# Substitutions in an antibody Fv modelled against leucine-responsive regulatory protein

A lone tryptophan, set in a helix among acidic and aliphatic neighbours, marks the site considered here on the leucine-responsive regulatory protein of Gammaproteobacteria. The site spans two helical stretches and nearby loops, and the binder is an antibody Fv. All structures and outcomes are computed predictions, with nothing measured in the laboratory.

Target sequence: MLVKRTPVWVQIELKAHNAESFARFEALVHDTPEVTECVAVGGGVDYLVKFEATTIDTYQRLIDEWLVSDVGIERYFTYIVTKTVKRPSASISIDDLAT

Starting design: VH: DVQLQESGPSLVKPSQTLSLTCSVTGDSSTILRWSWIRKFPGNRLEYMGYVGYEGGPYYNPSLKSRISITRDTSKNQYYLDLNSVTTEDTATYYCANWFLYYWGQGTLVTVSA VL: DIVLTQSPATLSVTPGNSVSLSCRASQSVSSLLHWYQQKSHESPRLLIKYASTLESGIPSRFRGRGRGTRFRLSINSVETEDFGMYFCQQGASRPYTFGGGTKLEIK

Numbering is sequential along each chain rather than by an antibody scheme. Binder residues are labelled heavy or light, and unlabelled residues belong to the target. Each variant is built on and compared with the template, the best design at that point.

## 1. Heavy R33V/light R94K

Heavy Arg33 in CDR-H1 forms a salt bridge with Glu65 and hydrogen bonds to the Asp31 backbone, while light Arg94 in CDR-L3 pairs with the Asp31 side chain. The short version for R33V/R94K is that binding is likely much worse. No reliable pose emerges. Lysine retains a positive charge and valine does not, so heavy position 33 is the likelier cause, although the substitutions are not separated.

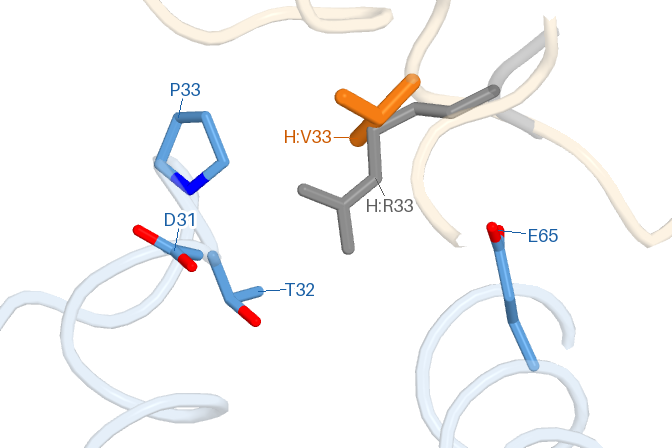
Heavy R33V near target Asp31, Thr32, Pro33 and Glu65, with the old side chain gray, the new one orange and target residues blue. In every panel, a dashed line is a polar contact in that particular model; some don't hold up in repeat predictions, and the text doesn't count them.

## 2. Heavy L32I/F99I

Heavy Leu32 in CDR-H1 rests on Arg61 and Leu62, and heavy Phe99 in CDR-H3 on Val68 and Ser69. Carrying L32I/F99I, the binder is expected to attach less firmly. Heavy Ile32 keeps Leu62 and adds a backbone hydrogen bond to Glu65, while heavy Ile99 keeps only Ser69. Heavy Arg33 loses its salt bridge, suggesting that the β-branched side chains seat the loops less well on this helix.

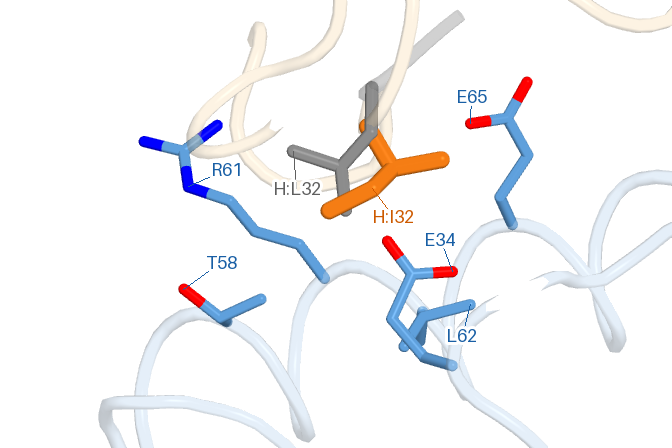
Heavy L32I with target Glu34, Thr58, Arg61, Leu62 and Glu65.

## 3. Heavy L32M/light K49R

Heavy Leu32 lies against Arg61 and Leu62, and the framework residue light Lys49 forms a salt bridge with Asp70. L32M/K49R has essentially no effect on predicted binding. Heavy Met32 shifts to Glu65, and light Arg49 trades the salt bridge for a hydrogen bond to the Ser69 backbone, which heavy Tyr101 releases. Gains and losses appear to cancel, and the template stands.

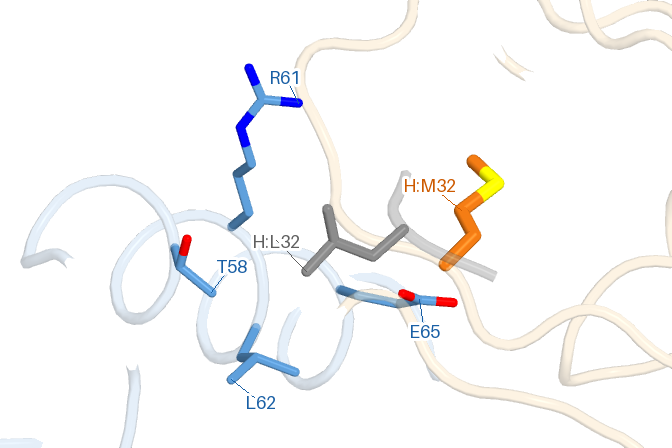
Heavy L32M with target Thr58, Arg61, Leu62 and Glu65.

## 4. Heavy Y53R

Heavy Tyr53 in CDR-H2 packs against Thr58. Predicted affinity for the Y53R variant drops sharply. The complex cannot be placed with confidence. A flat ring may suit this helical face better than a flexible, charged side chain, and nearby Arg61 could repel an arginine.

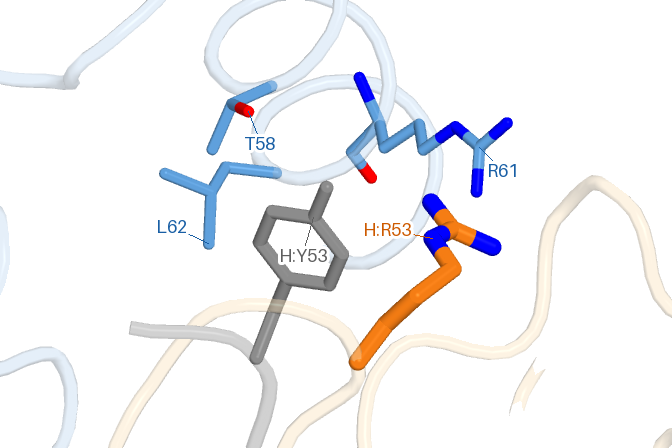
Heavy Y53R laid onto the template's pose, with target Thr58, Arg61 and Leu62.

## 5. Heavy L32Y

The side chain of heavy Leu32 reaches Arg61 and Leu62. L32Y within CDR-H1 favors binding in the model. Heavy Tyr32 keeps that packing, extends it to Glu34, Thr58 and Glu65, and hydrogen bonds to Glu34 and, through its backbone, to Glu65. A large ring with a polar tip probably bridges the helix and adjacent loop as leucine cannot. Although heavy Glu54 loses its salt bridge to Arg5, this variant becomes the template.

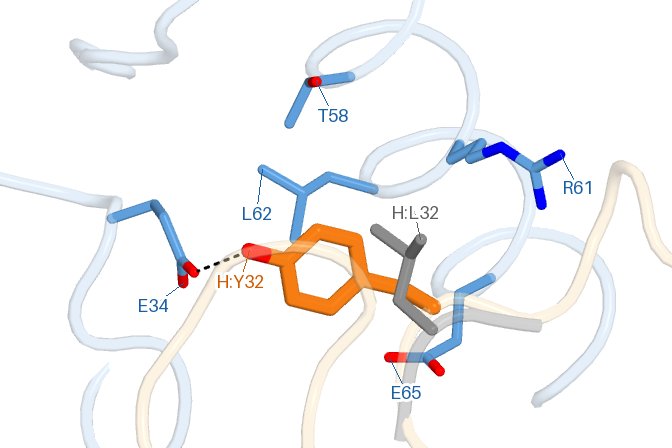
Heavy L32Y with target Glu34, Thr58, Arg61, Leu62 and Glu65.

## 6. Light S31G

In the new template, light Ser31 in CDR-L1 hydrogen bonds to Arg24. With S31G in place, the binder roughly matches the template in predicted binding. Glycine only grazes Glu20, so the serine's hydrogen bond seems to contribute little. The substitution is not kept.

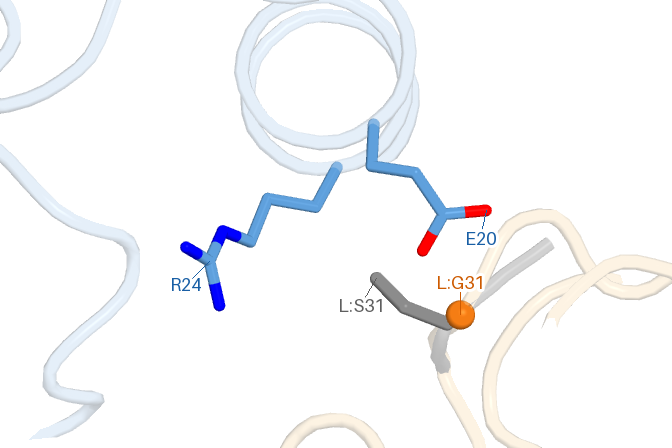
Light S31G with target Glu20 and Arg24.

## 7. Heavy Y53E/light Y50R

Heavy Tyr53 now leans on Arg61, and light Tyr50 in CDR-L2 covers Arg24, Asp70 and Val71. In short, Y53E/Y50R likely binds far more weakly. No dependable pose results, and the substitutions cannot be judged separately. Variants with either charge at heavy position 53 have now fared badly, which may reflect a need for the ring itself.

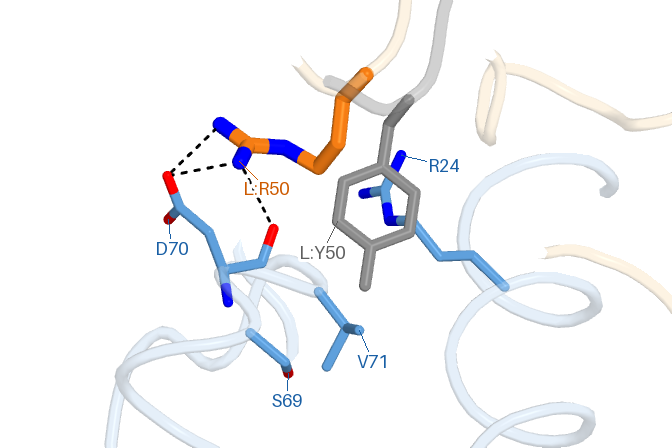
Light Y50R with target Arg24, Ser69, Asp70 and Val71.

## 8. Light Y50D

The ring of light Tyr50 spans Arg24, Asp70 and Val71. Carrying Y50D, the binder is predicted to hold the target less firmly. Aspartate forms a salt bridge with Arg24 but gives up the packing, and several CDR-H1 contacts also lapse. An exposed ion pair apparently does not compensate for the aromatic surface, particularly with acidic Asp70 close by.

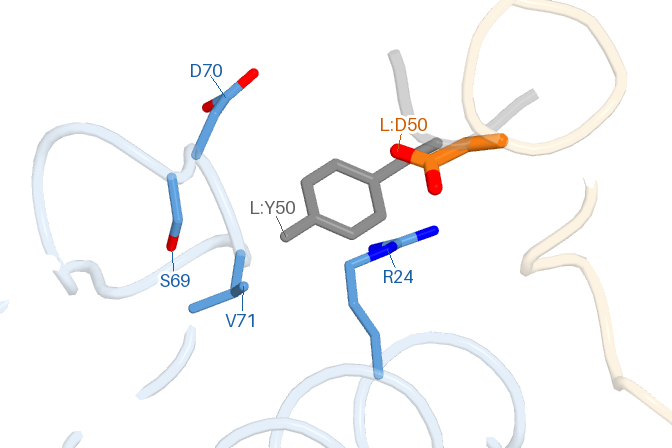
Light Y50D with target Arg24, Ser69, Asp70 and Val71.

## 9. Heavy Y32L/F99S

Heavy Tyr32 links Glu34 to the helix around Leu62, and heavy Phe99 now touches Leu28, Glu65 and Ser69. Y32L/F99S weakens predicted binding. Heavy Leu32 stays on the helix but no longer reaches Glu34 or Thr58, and heavy Ser99 makes no persistent contact. Reversing L32Y plausibly explains part of the decline, leaving the cost of F99S uncertain.

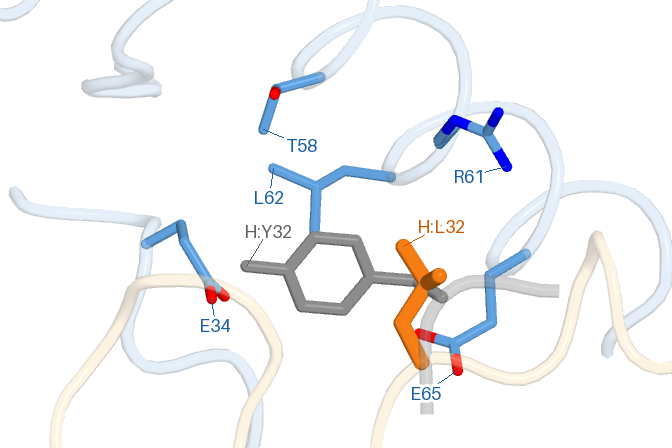
Heavy Y32L with target Glu34, Thr58, Arg61, Leu62 and Glu65.

## 10. Heavy S29G/G55Y/Y101Q

Heavy Ser29 in CDR-H1 skims Arg61 and Asp64, heavy Gly55 in CDR-H2 skims Glu34, and heavy Tyr101 in CDR-H3 packs on Ser69 and hydrogen bonds to its backbone. Predicted affinity for the S29G/G55Y/Y101Q variant goes down. Heavy Tyr55 gains packing on Arg5, Pro33 and Glu34, heavy Gln101 bonds to the Val68 backbone, and heavy Gly29 remains peripheral. Lost packing on Ser69 or altered loop flexibility could outweigh these gains, but the contacts give no clear answer.

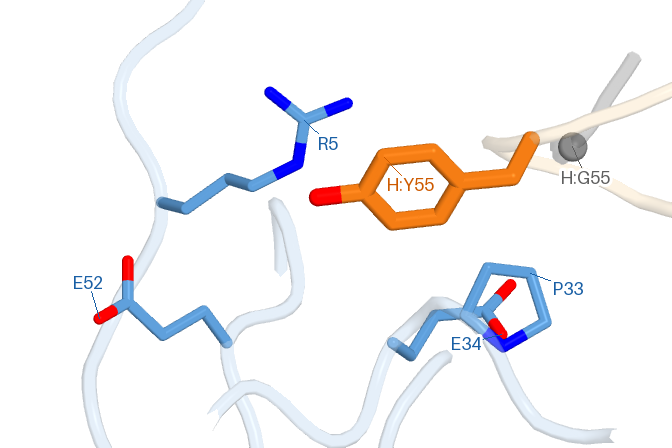
Heavy G55Y with target Arg5, Pro33, Glu34 and Glu52.

## 11. Heavy E54N/light Y50F

Heavy Glu54 in CDR-H2 packs against and hydrogen bonds to Thr54 and Thr58, while light Tyr50 lies over Arg24, Asp70 and Val71. E54N/Y50F within the binding loops strongly disfavors binding in the model. No trustworthy pose is obtained. Both changes look conservative, yet asparagine lacks glutamate's reach and charge, and phenylalanine lacks a hydroxyl. Either loss could be responsible.

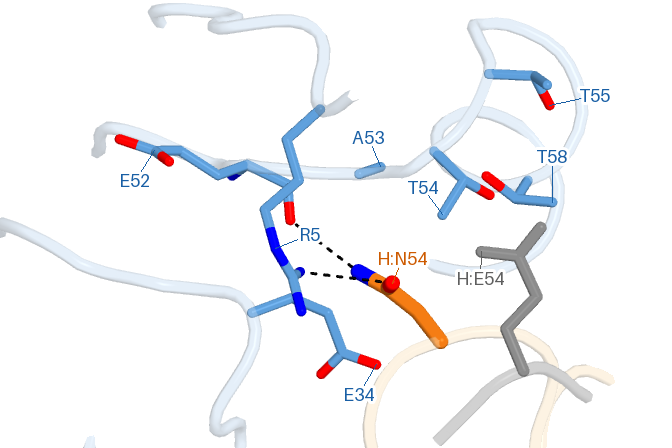
Heavy E54N with target Arg5, Glu34, Thr54, Thr58 and neighbouring residues.

## 12. Heavy S29R/light G91R

Heavy Ser29 lies at the fringe of Arg61 and Asp64, and light Gly91 in CDR-L3 only brushes Asp31. With S29R/G91R in place, the binder is predicted to outperform the template. Both arginines remain marginal to the interface, so direct contacts do not explain the gain, though attraction to this largely acidic site is possible. The pair is carried forward.

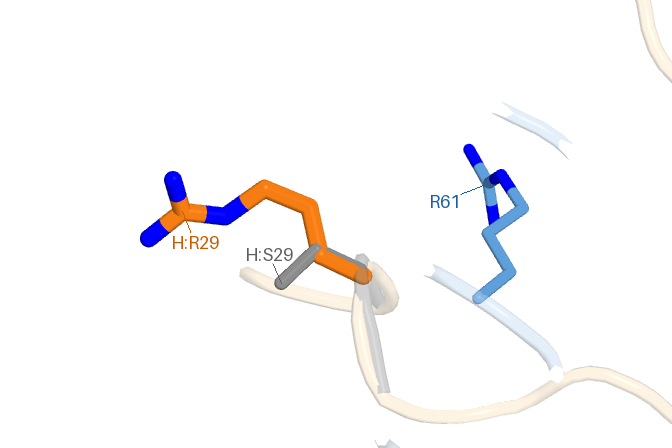
Heavy S29R with target Arg61.

## 13. Heavy G52T

Heavy Gly52 in CDR-H2 has no lasting contact with the target. The short version for G52T is likely no change in binding. Threonine just reaches Glu34, and heavy Glu54 now lies close to that like-charged residue. The added side chain seems tolerated without offering anything useful, and the template is unchanged.

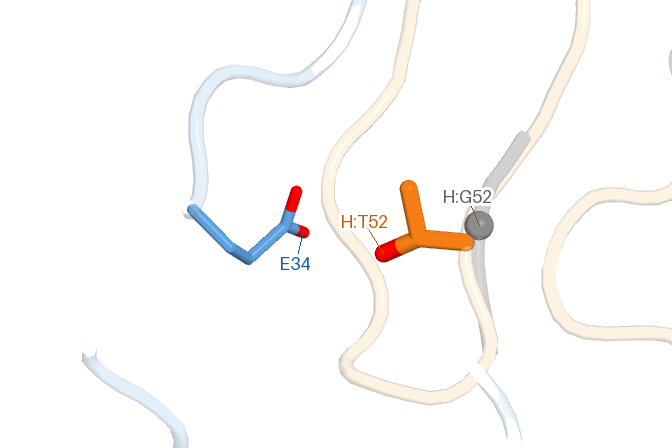
Heavy G52T with target Glu34.

## 14. Heavy R29Y/light K49P

Heavy Arg29 sits loosely beside Arg61 and Asp64, while light Lys49 packs on Asp70 and pairs with its charge. Carrying R29Y/K49P, the binder is expected to attach far less firmly. Heavy Tyr29 settles on Arg61, but light Pro49 leaves the target and light Tyr50 loses a hydrogen bond to the Ser69 backbone. Since the K49R variant gave up the salt bridge without net harm, backbone distortion by proline is a plausible cause, though R29Y may contribute.

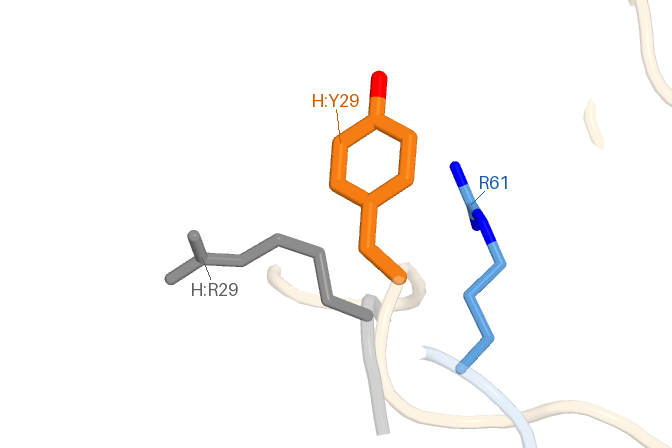
Heavy R29Y with target Arg61.

## 15. Light S30Y/L32K

In CDR-L1, light Ser30 grazes Glu20 and Ala23, and light Leu32 packs against Arg24. S30Y/L32K greatly weakens predicted binding. The modelled pose is too uncertain to interpret. Lysine would put a positive charge beside Arg24 in place of a nonpolar contact, which may be the difficulty, but it is not tested alone.

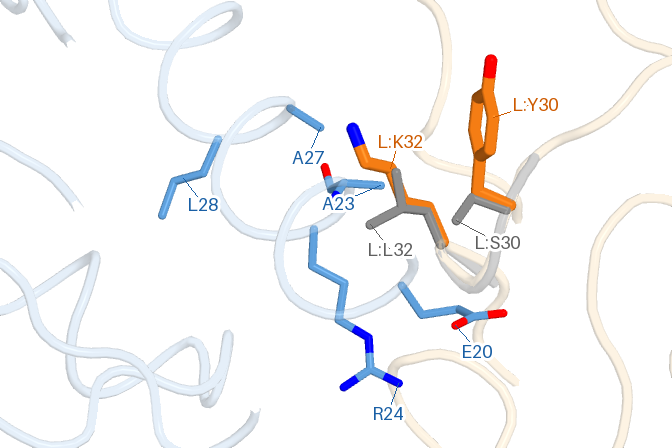
Light L32K and S30Y laid onto the template's pose, with target Glu20, Ala23, Arg24, Ala27 and Leu28.

## 16. Heavy R33M

Heavy Arg33 hydrogen bonds to Thr32 and the Asp31 backbone, and holds Glu65 through a salt bridge and a backbone hydrogen bond. Predicted affinity for the R33M variant falls steeply. Methionine packs on Thr32, Pro33 and Leu62 and keeps the backbone bond to Glu65, but the other polar interactions disappear. This single substitution suggests that the position needs arginine's charge and hydrogen-bond donors, for which nonpolar packing is a poor replacement.

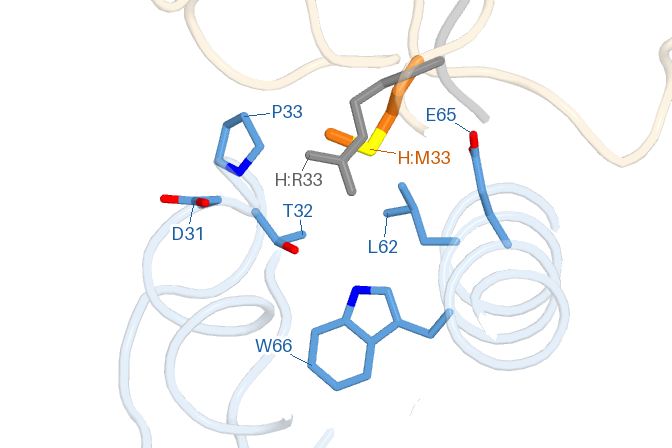
Heavy R33M with target Asp31, Thr32, Pro33, Leu62, Glu65 and Trp66.

## 17. Heavy R33L/F99E

Heavy Arg33 ties Asp31 and Thr32 to Glu65, and heavy Phe99 rests on Leu28, Glu65 and Ser69. R33L/F99E within the heavy-chain loops strongly disfavors predicted binding. No credible pose is found. Given the R33M result, removing the arginine may be sufficient, and a glutamate near Glu65 could add repulsion.

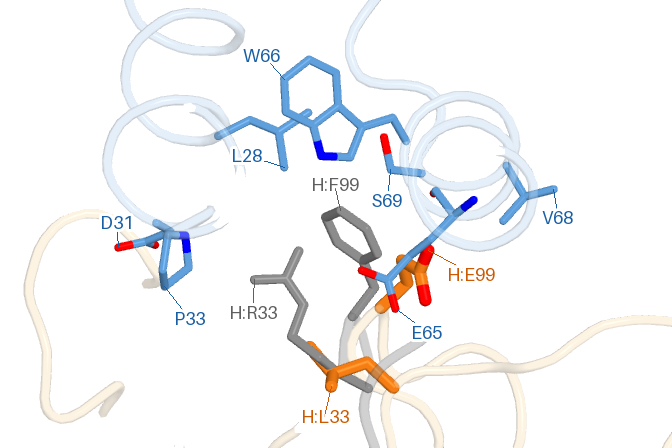
Heavy R33L and F99E laid onto the template's pose, with target Leu28, Asp31, Glu65, Trp66 and Ser69 among those drawn.

## 18. Heavy G56I/light S30Y/light S31D

Heavy Gly56 in CDR-H2 makes no stable contact, light Ser30 borders Glu20 and Ala23, and light Ser31 packs on Glu20. With G56I/S30Y/S31D in place, the binder outperforms the template in the prediction. Heavy Ile56 packs on Pro33 and Glu34, light Tyr30 covers Ala23, and light Asp31 stays against Glu20 while forming a salt bridge with Arg24. Each adds a contact at a lightly used position, so none can be credited alone, and all are kept. The presence of S30Y here also points toward L32K as the liability in variant 15.

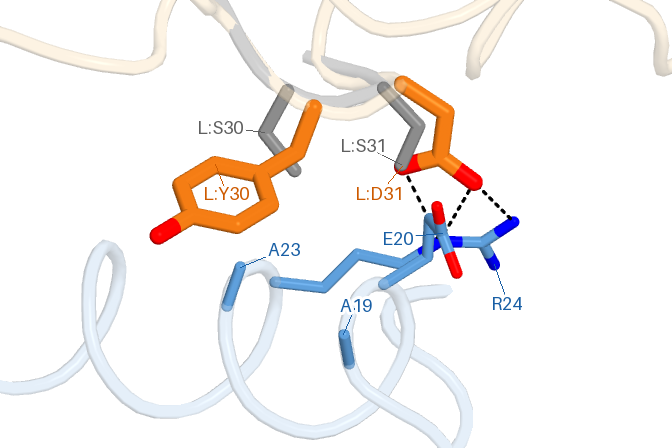
Light S31D and S30Y with target Ala19, Glu20, Ala23 and Arg24.

## Final design and requirements of the site

Variant 18 is the best design overall, combining heavy S29R/L32Y/G56I with light S30Y/S31D/G91R. Its interface is modelled with confidence, and its predicted binding is far better than that of the starting design.

Final design: VH: DVQLQESGPSLVKPSQTLSLTCSVTGDSRTIYRWSWIRKFPGNRLEYMGYVGYEGIPYYNPSLKSRISITRDTSKNQYYLDLNSVTTEDTATYYCANWFLYYWGQGTLVTVSA VL: DIVLTQSPATLSVTPGNSVSLSCRASQSVYDLLHWYQQKSHESPRLLIKYASTLESGIPSRFRGRGRGTRFRLSINSVETEDFGMYFCQQRASRPYTFGGGTKLEIK

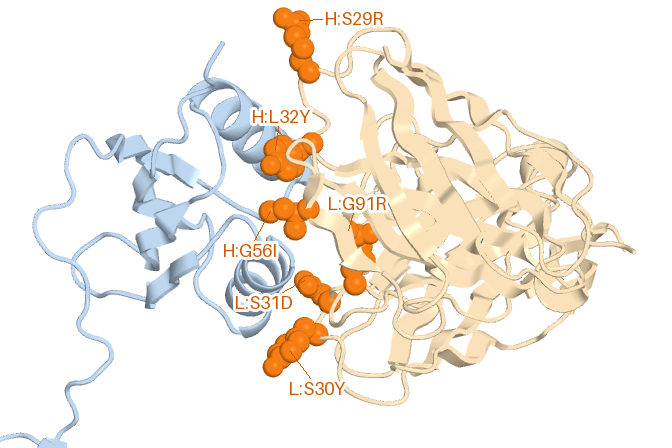
The whole final complex, with the target pale blue, the binder pale orange and side chains that differ from the start as orange spheres.

The predictions favor an interface centred on heavy Arg33, whose charged, polar end engages Glu65, Thr32 and the Asp31 backbone. Beside it they favor a tyrosine at heavy position 32, bridging Glu34 and the helix from Thr58 to Glu65. Aromatic rings are also preferred at heavy position 53, over Thr58 and Arg61, and at light position 50, over Arg24 and Asp70.

Evidence from combined substitutions more tentatively supports retaining heavy Glu54 near Thr58 and Arg5, heavy Phe99 on Ser69 and nonpolar light Leu32 on Arg24. Light Arg94 and light Tyr96 also hold Asp31 in the final model. At the rim, the predictions favor the combination of packing on Pro33 and Ala23 with an aspartate at light position 31 facing Arg24, along with the arginine pair at heavy position 29 and light position 91.

The models argue against nonpolar replacements for heavy Arg33, against exchanging interface rings for charged side chains, and probably against proline at light position 49 or lysine at light position 32. New contacts appear most useful when they come from underused positions and leave the central polar network and aromatic packing intact.